# Antibody Fv design against ribosomal protein eL20

The target was large ribosomal subunit protein eL20 from the TACK group.

Target sequence: MPEVKVFLIEGEMRMGLFKQRFSKTIKALKPEHAVEKLYSLLGSNHKLKRDQITIKRIVELEEEAVVGEAK

Starting Fv, with each chain numbered sequentially: VH: QVQLVQSGAEVKKPGASVKVSCRASGYTFKLDNFSWVRQAPGQGLEWMGWIVPLNGNRDYSQKLQGRVTMTTDTSTNTVYMELRTLQSDDTAVYYCARTHYYYDSSGGILEEQVWGQGTTVTVSS VL: DVVMTQSPLSLPVTLGQPASISCRSSQSLLDSDGNNYLNWFQQGPGQSPRRLIYKASNRDSGVPDRFSGSGSGTDFTLKISRVEAEDVGVYYCMQDFYIRYTFGGGTKVEIK

Predicted starting complex, target first:
């Protein structure tokens, strides 16, 4: 089973003169995939283009699960 | 243990450019946040900007906007700061700093920050 | 522009005694998540800066527990419970709440 990771991604969204901080938790196999999911999420929710989204920090959190692992 | 090793001292004339490198170790280079900070002789710290290598997101101080460019090379785990149109008051020690973020099982996001050794840039006619 | 104002500018201290440094921000650094985005740095003579405190009260890795940070909103304090000889240097506060970070002017700590 592929190992799903959880990423916390934080930054700012720019809407003209208005700026708003964001902090989102995204499940993905790789950080690049987490960023793509984040862009889709913020673009869908806020009608934002990528140049309006500035990613400031990315944190890999604990893994959600490792299916079939015995301890 | 992560170390940041910066390029060597530079002497420049007014109007020239300088590009300082900062090489990092570690598996999470792309996820880290890198800042550049400078310190003129006898002066305090001045933040210049930050960059995240994963996607190249960055921002610069208002004072330096238009004169500074920060880039990364993930194949060599290196961040760069280029400052153009140098003037004498750009004489300073230039530092890179790396912030790594990690999760604590108690639910907190913790941070660990490491600084490079500094790069002296002297601008004189 | 967020202005960070430190006091005092110079702080002579006695070894083994407590020390306290203040930092005031021109704008609130308190986020809706309950964190204050205020950092403290130490720079010894001839050395690179070192971060001591992040998010107002969290010690960075390897920072001795004699250093503590407190405060909220616009007013913050760094305390050293018992000053050691290695604590001499300049201390800076810095805000990273707004996307463009700013430092305070510094507080020079010297042994009397």
């Amino acid at each position: 089973m592929p190992e799903v990771k959880v990423f916390l991604i934080e930054g700012e969204m720019r809407m003209g003169l208005f700026k708003q901080r964001f902090s989102k938790t995204i499940k993905a196999l790789k950080p690049e995939h987490a960023v793509e999911k984040l862009y889709s999420l913020l673009g869908s929710n806020h009608k934002l283009k990528r140049d309006q989204i500035t990613i400031k920090r990315i944190v890999e959190l604990e893994e959600e699960a490792v299916v079939g692992e015995a301890k | 243990q992560v170390q940041l090793v910066q390029s060597g001292a530079e002497v420049k004339k007014p109007g020239a450019s300088v590009k300082v490198s900062c090489r990092a170790s570690g598996y999470t280079f792309k996820l880290d946040n890198f800042s550049w900070v400078r310190q003129a002789p006898g002066q305090g710290l001045e933040w210049m900007g930050w960059i995240v290598p994963l996607n190249g997101n960055r921002d610069y101080s208002q004072k330096l906007q238009g004169r500074v460019t920060m880039t990364t090379d993930t194949s060599t785990n290196t961040v760069y700061m280029e400052l153009r149109t140098l003037q004498s008051d750009d004489t300073a020690v230039y530092y890179c700093a790396r912030t790594h973020y990690y999760y604590d099982s108690s639910g907190g996001i913790l941070e660990e920050q490491v600084w490079g050794q500094g790069t002296t840039v002297t601008v004189s006619s | 522009d967020v202005v960070m104002t430190q006091s005092p500018l110079s702080l002579p201290v006695t070894l083994g005694q407590p020390a306290s440094i203040s930092c005031r921000s021109s704008q609130s650094l308190l986020d809706s998540d309950g964190n204050n985005y205020l950092n403290w740095f130490q720079q010894g003579p001839g050395q690179s800066p070192r971060r001591l405190i992040y998010k107002a009260s969290n010690r960075d890795s390897g920072v001795p527990d004699r250093f503590s940070g407190s405060g909220s909103g616009t007013d913050f304090t760094l305390k050293i419970s018992r000053v050691e000889a290695e604590d001499v240097g300049v201390y800076y506060c810095m805000q990273d709440f707004y996307i463009r970070y700013t430092f305070g002017g510094g507080t020079k700590v010297e042994i009397k």

All structures and binding outcomes here were predicted computationally, not measured.

## CDR-H1 and CDR-H3

The first trial was heavy L31F, in CDR-H1, where leucine packed against target P31 and I58. Predicted affinity was lower, and the starting design remained the running best. The variant could not be placed confidently, so its contacts were unknown; the ring may have been too bulky.

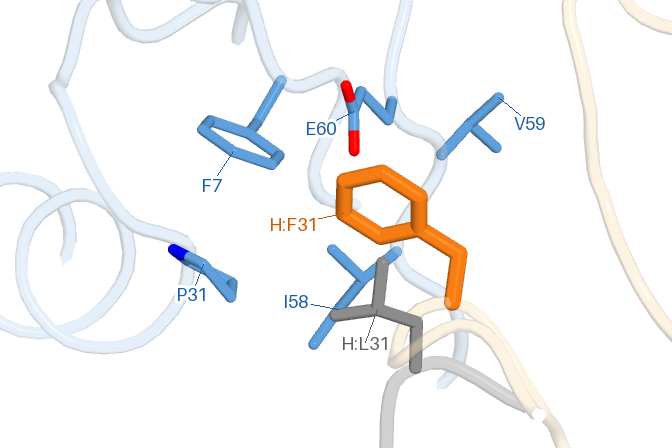
Heavy L31F laid onto the earlier design's pose near target P31 and I58, with the old side chain gray, the new one orange and target residues blue. In every panel, a dashed line is a polar contact in that particular model; the discussion ignores those that don't recur across predictions.

Heavy Y103S replaced a CDR-H3 tyrosine resting on the target loop residues L61 and E62. The predicted effect was positive, and the variant became the running best. Serine still touched L61 and added a hydrogen bond to the E62 backbone, which a short hydroxyl side chain was probably better placed to make.

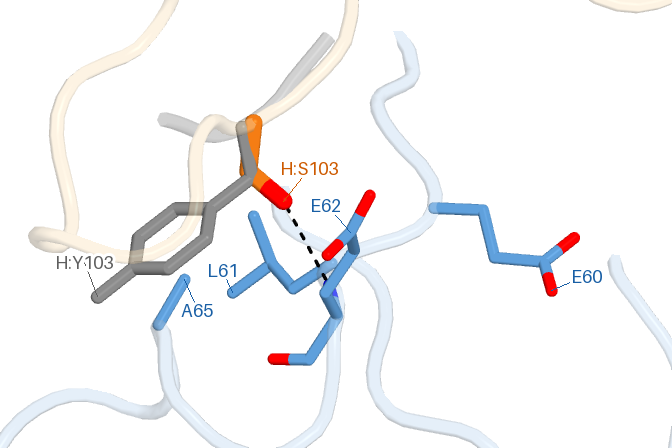
Heavy Y103S beside target L61 and E62.

## The light-chain loops and CDR-H2

In CDR-L3, light I99S removed an isoleucine lying against target E12 and T54. Predicted affinity was essentially unchanged, so isoleucine stayed. The variant made a hydrogen bond with E12 involving the backbone, perhaps offsetting the lost packing.

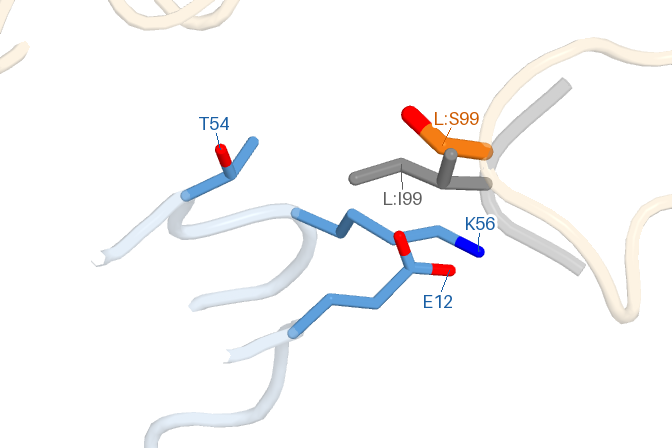
Light I99S with target E12, T54 and K56.

Light Y37W enlarged a CDR-L1 ring that packed on target R57. This raised predicted affinity and was carried forward. Tryptophan kept the R57 contact, and its broader face likely suited the arginine well enough to outweigh a lost salt bridge between light D31 and target R21.

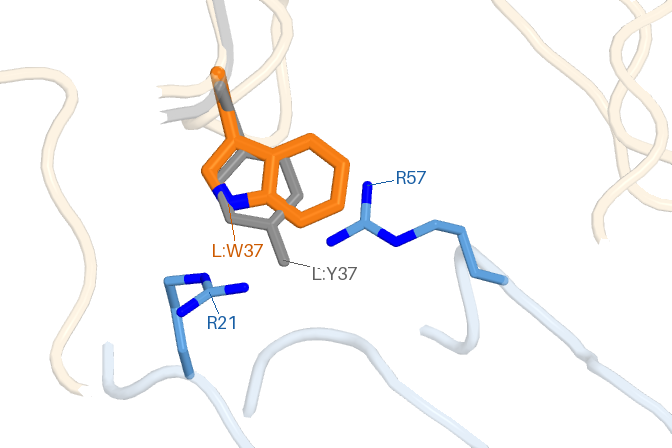
Light Y37W with target R21 and R57.

Heavy N57S shortened a CDR-H2 asparagine that touched target T54 and I55 and hydrogen-bonded to the I55 backbone. The predicted effect was positive, giving a new running best. Serine retained both interactions with I55, though not the T54 contact. It may have met the strand's backbone with less crowding.

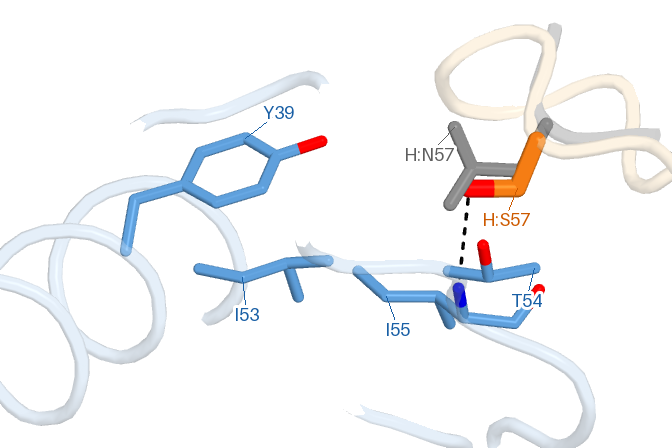
Heavy N57S beside target T54 and I55.

Light I99L exchanged the isoleucine on target E12 and T54 for its isomer. Predicted affinity was far lower, and the substitution was dropped. The pose shifted: leucine packed on target K19, their backbones hydrogen-bonded, and light Y98 lost its backbone hydrogen bond with target K56. Since serine had been tolerated, leucine's different branching seemed a likelier cause than any need for isoleucine's packing.

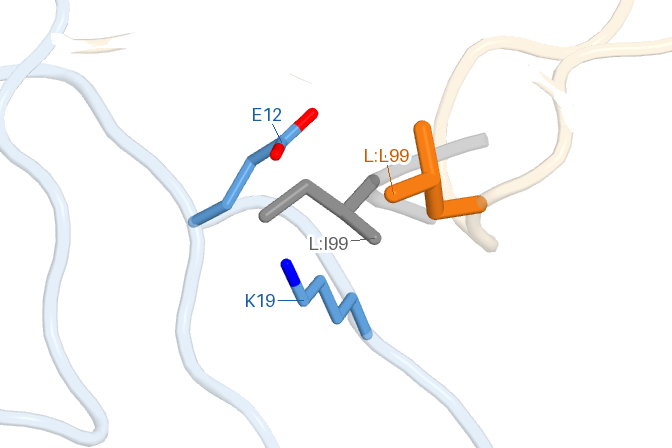
Light I99L with target E12 and K19, the old binder laid onto the new pose.

## Heavy-chain loops and CDR-L3

Heavy Y102F removed the hydroxyl from a CDR-H3 tyrosine that only grazed target V59. The predicted effect was neutral, and tyrosine was retained. Phenylalanine made the same marginal contact, suggesting that the hydroxyl contributed little.

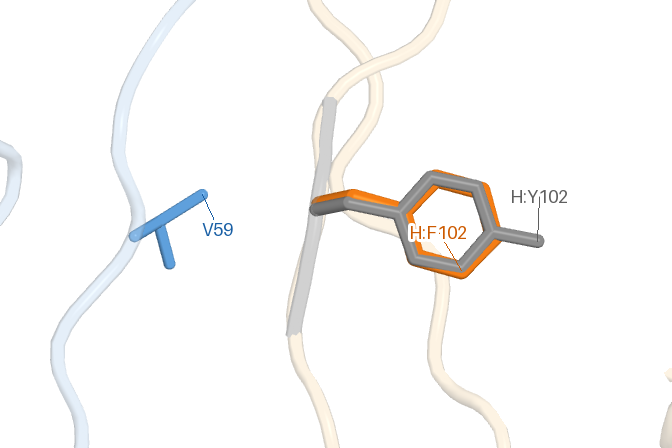
Heavy Y102F near target V59.

Heavy N33V changed a CDR-H1 asparagine that hydrogen-bonded to the backbone of target K56. Predicted affinity fell sharply, leaving the running best in place. Valine packed on target R57 instead; heavy V52 lost contact with K56, while heavy L31 gained contact with target I58. A nonpolar side chain could not supply the hydrogen bond, which probably helped anchor the Fv.

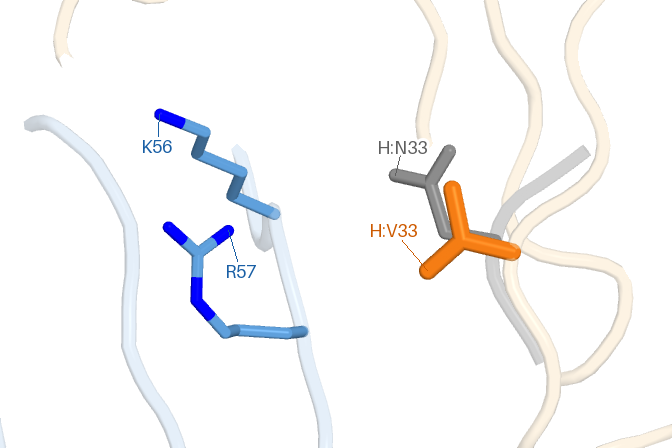
Heavy N33V with target K56 and R57.

In CDR-H2, heavy L54M replaced a leucine nestled among target P31, E32, V35 and I58. The predicted effect was negative, so leucine stayed. Methionine kept the other contacts but missed V35. Its flexible, unbranched chain apparently filled this space between helix and strand less well.

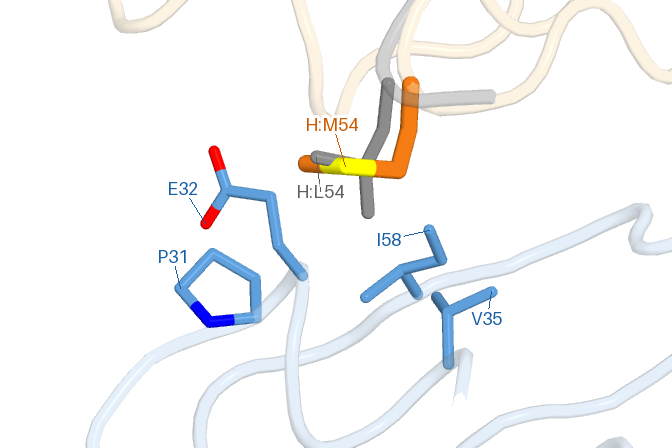
Heavy L54M among target P31, E32, V35 and I58.

The next trial combined heavy D104S + light F97Y. The CDR-H3 aspartate had skimmed target E62 and A65, while the CDR-L3 phenylalanine packed on target R21 and made backbone hydrogen bonds with R21 and K56. Predicted affinity was much lower, and neither was kept. Serine had no persistent contact, and tyrosine only brushed target K19 and R21. The loss of light F97's interactions was a plausible cause, but neither substitution was tested alone.

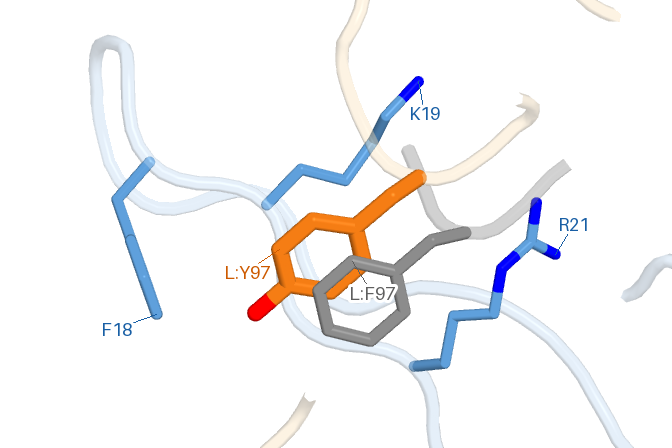
Light F97Y near target F18, K19 and R21, the old binder laid onto the new pose.

## CDR-H2, CDR-L1 and the periphery

Heavy N55S + light D33K changed a CDR-H2 asparagine hydrogen-bonded to target Y39 and a CDR-L1 aspartate with no stable contact. Predicted affinity was higher, and both entered the running best. Heavy S55 gave up the Y39 bond and packed on target I55, and heavy S57 now reached target T54. Light K33 formed a salt bridge with target E10 and a hydrogen bond with target S23. Closer packing and complementary charge could each have helped; the trial did not separate them.

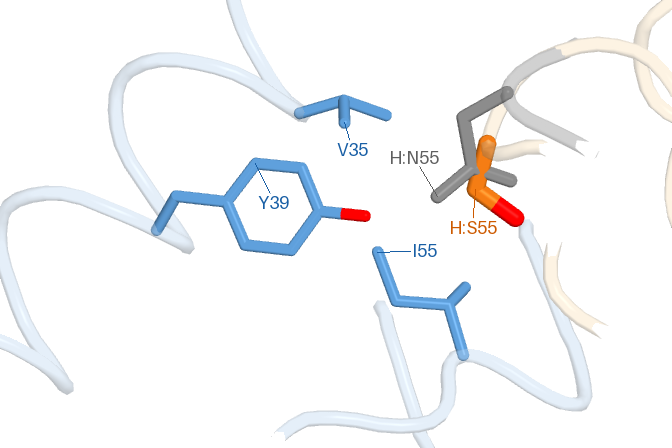
Heavy N55S with target V35, Y39 and I55.

Heavy T28G removed a CDR-H1 side chain with no lasting target contact. Predicted affinity stayed about level, and threonine remained. Glycine did not engage the target either, as expected outside the interface.

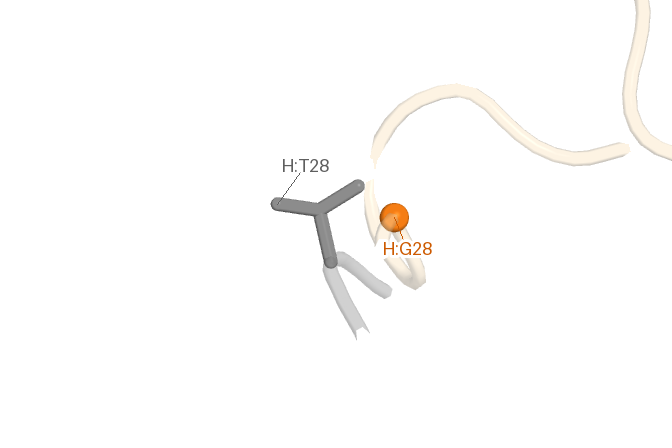
Heavy T28G, with no target residue close enough to draw.

Heavy L54D + light Y101S replaced the leucine on target P31, E32, V35 and I58 and a CDR-L3 tyrosine on target K56. The predicted effect was strongly negative, and the pair was discarded. Aspartate packed only on P31 and sat near the like-charged E32, while serine scarcely reached K56. Nearby contacts rearranged, with light D96 gaining a salt bridge to K56 and light F97 moving its backbone hydrogen bond from K56 to target R21. Repulsion and lost packing probably mattered, though each substitution's share was unknown.

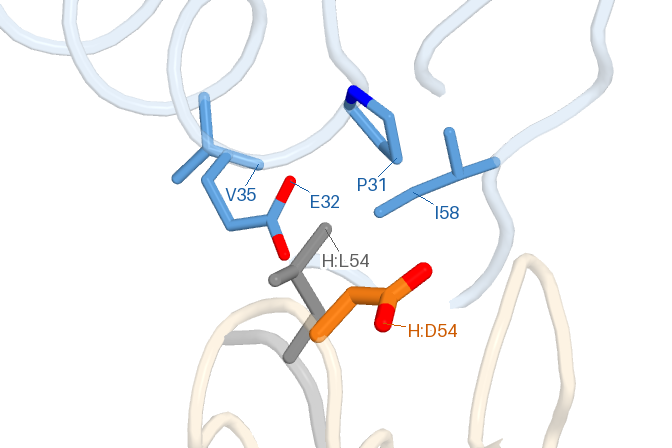
Heavy L54D among target P31, E32, V35 and I58.

Heavy E112D shortened a CDR-H3 glutamate that had no regular target partner. There was no appreciable change in predicted affinity, and the running best stood. Aspartate kept the charge and likewise made no steady contact.

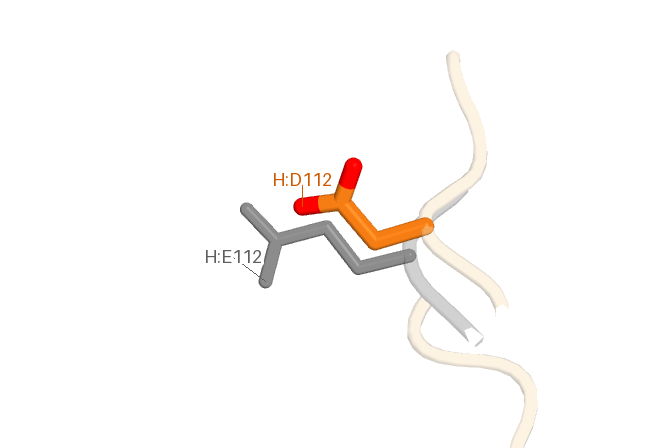
Heavy E112D, with no target residue near enough to show.

Heavy S55F put a ring in place of the serine touching target I55. Predicted affinity was lower, so serine was retained. Phenylalanine packed on target E32, V35 and E36, but heavy V52, L54 and S57 lost their respective contacts with target K56, V35 and T54. Despite some gains elsewhere, the ring seemed to displace its CDR-H2 neighbours.

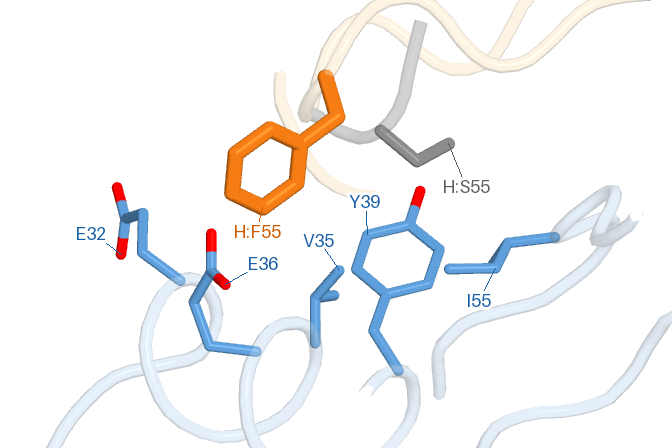
Heavy S55F with target E32, V35, E36, Y39 and I55.

## CDR-H3 and CDR-L1

Heavy Y101K replaced the CDR-H3 tyrosine lying on target R57 and V59. A large drop in predicted affinity followed, and tyrosine stayed. Lysine touched both residues but brought a positive charge close to R57, which likely repelled it. Heavy I109 also lost contact with target L8, and light K33 lost its salt bridge to target E10.

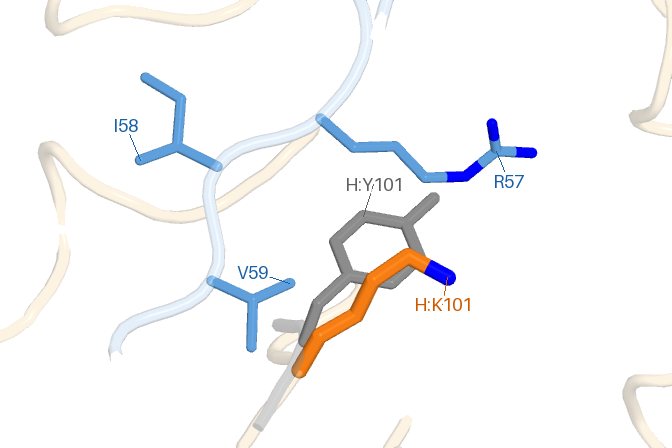
Heavy Y101K against target R57, I58 and V59.

Heavy S105K + light K33S altered a CDR-H3 serine that made a backbone hydrogen bond with target E62 and the lysine engaging target E10 and S23. The predicted effect was about neutral, and neither was adopted. Heavy K105 lightly touched target E64 and A65, and light S33 had no steady contact. Either the lost bonds mattered little, or the new lysine's charge near an acidic stretch compensated for them.

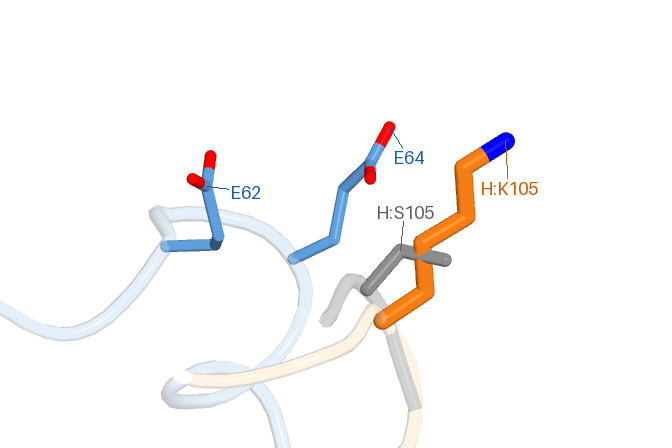
Heavy S105K near target E62 and E64.

## The resulting design

The best design overall carried heavy N55S + N57S + Y103S and light D33K + Y37W. Its predicted affinity was far higher than that of the starting Fv, and its interface was modelled with confidence.

Final sequence: VH: QVQLVQSGAEVKKPGASVKVSCRASGYTFKLDNFSWVRQAPGQGLEWMGWIVPLSGSRDYSQKLQGRVTMTTDTSTNTVYMELRTLQSDDTAVYYCARTHYYSDSSGGILEEQVWGQGTTVTVSS VL: DVVMTQSPLSLPVTLGQPASISCRSSQSLLDSKGNNWLNWFQQGPGQSPRRLIYKASNRDSGVPDRFSGSGSGTDFTLKISRVEAEDVGVYYCMQDFYIRYTFGGGTKVEIK

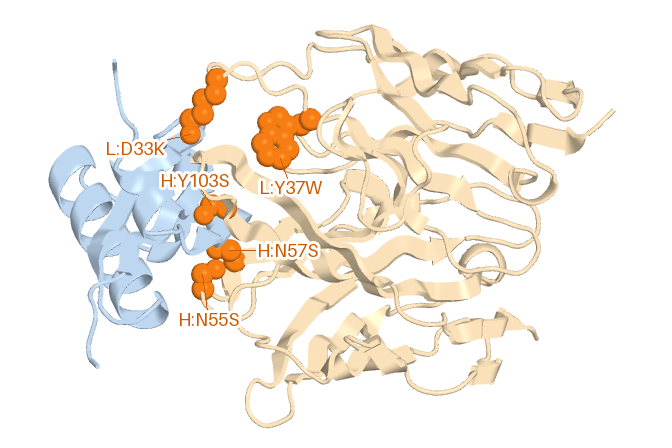
The whole final complex, with the target pale blue, the binder pale orange and side chains that differ from the start as orange spheres.

## What the target wants from a binder

The predictions favored an interface centred on the target strand from T54 to V59. Its backbone suited compact polar partners: heavy N33 at K56 and heavy S57 at I55, with heavy S103 playing a similar role at E62 in the following loop. Its basic side chains suited aromatic rings: heavy Y101 and light W37 on R57, and heavy W50 and light Y101 on K56, although those last two were not tested individually.

Around target P31, the predictions favored leucine at heavy 31 and 54, with a small residue at heavy 55. Light F97 appeared worth preserving beside target R21, and light 99 accepted isoleucine or serine. Light K33 complemented target E10, but its own benefit was unproven. Conservative changes at heavy 102 and 112, and glycine at heavy 28, made little predicted difference.

The predictions argued against phenylalanine at heavy 31 or 55, methionine at heavy 54, valine at heavy 33 and leucine at light 99. They also disfavored a positive charge beside target R57 and, on the evidence of a paired substitution, a negative charge beside target E32.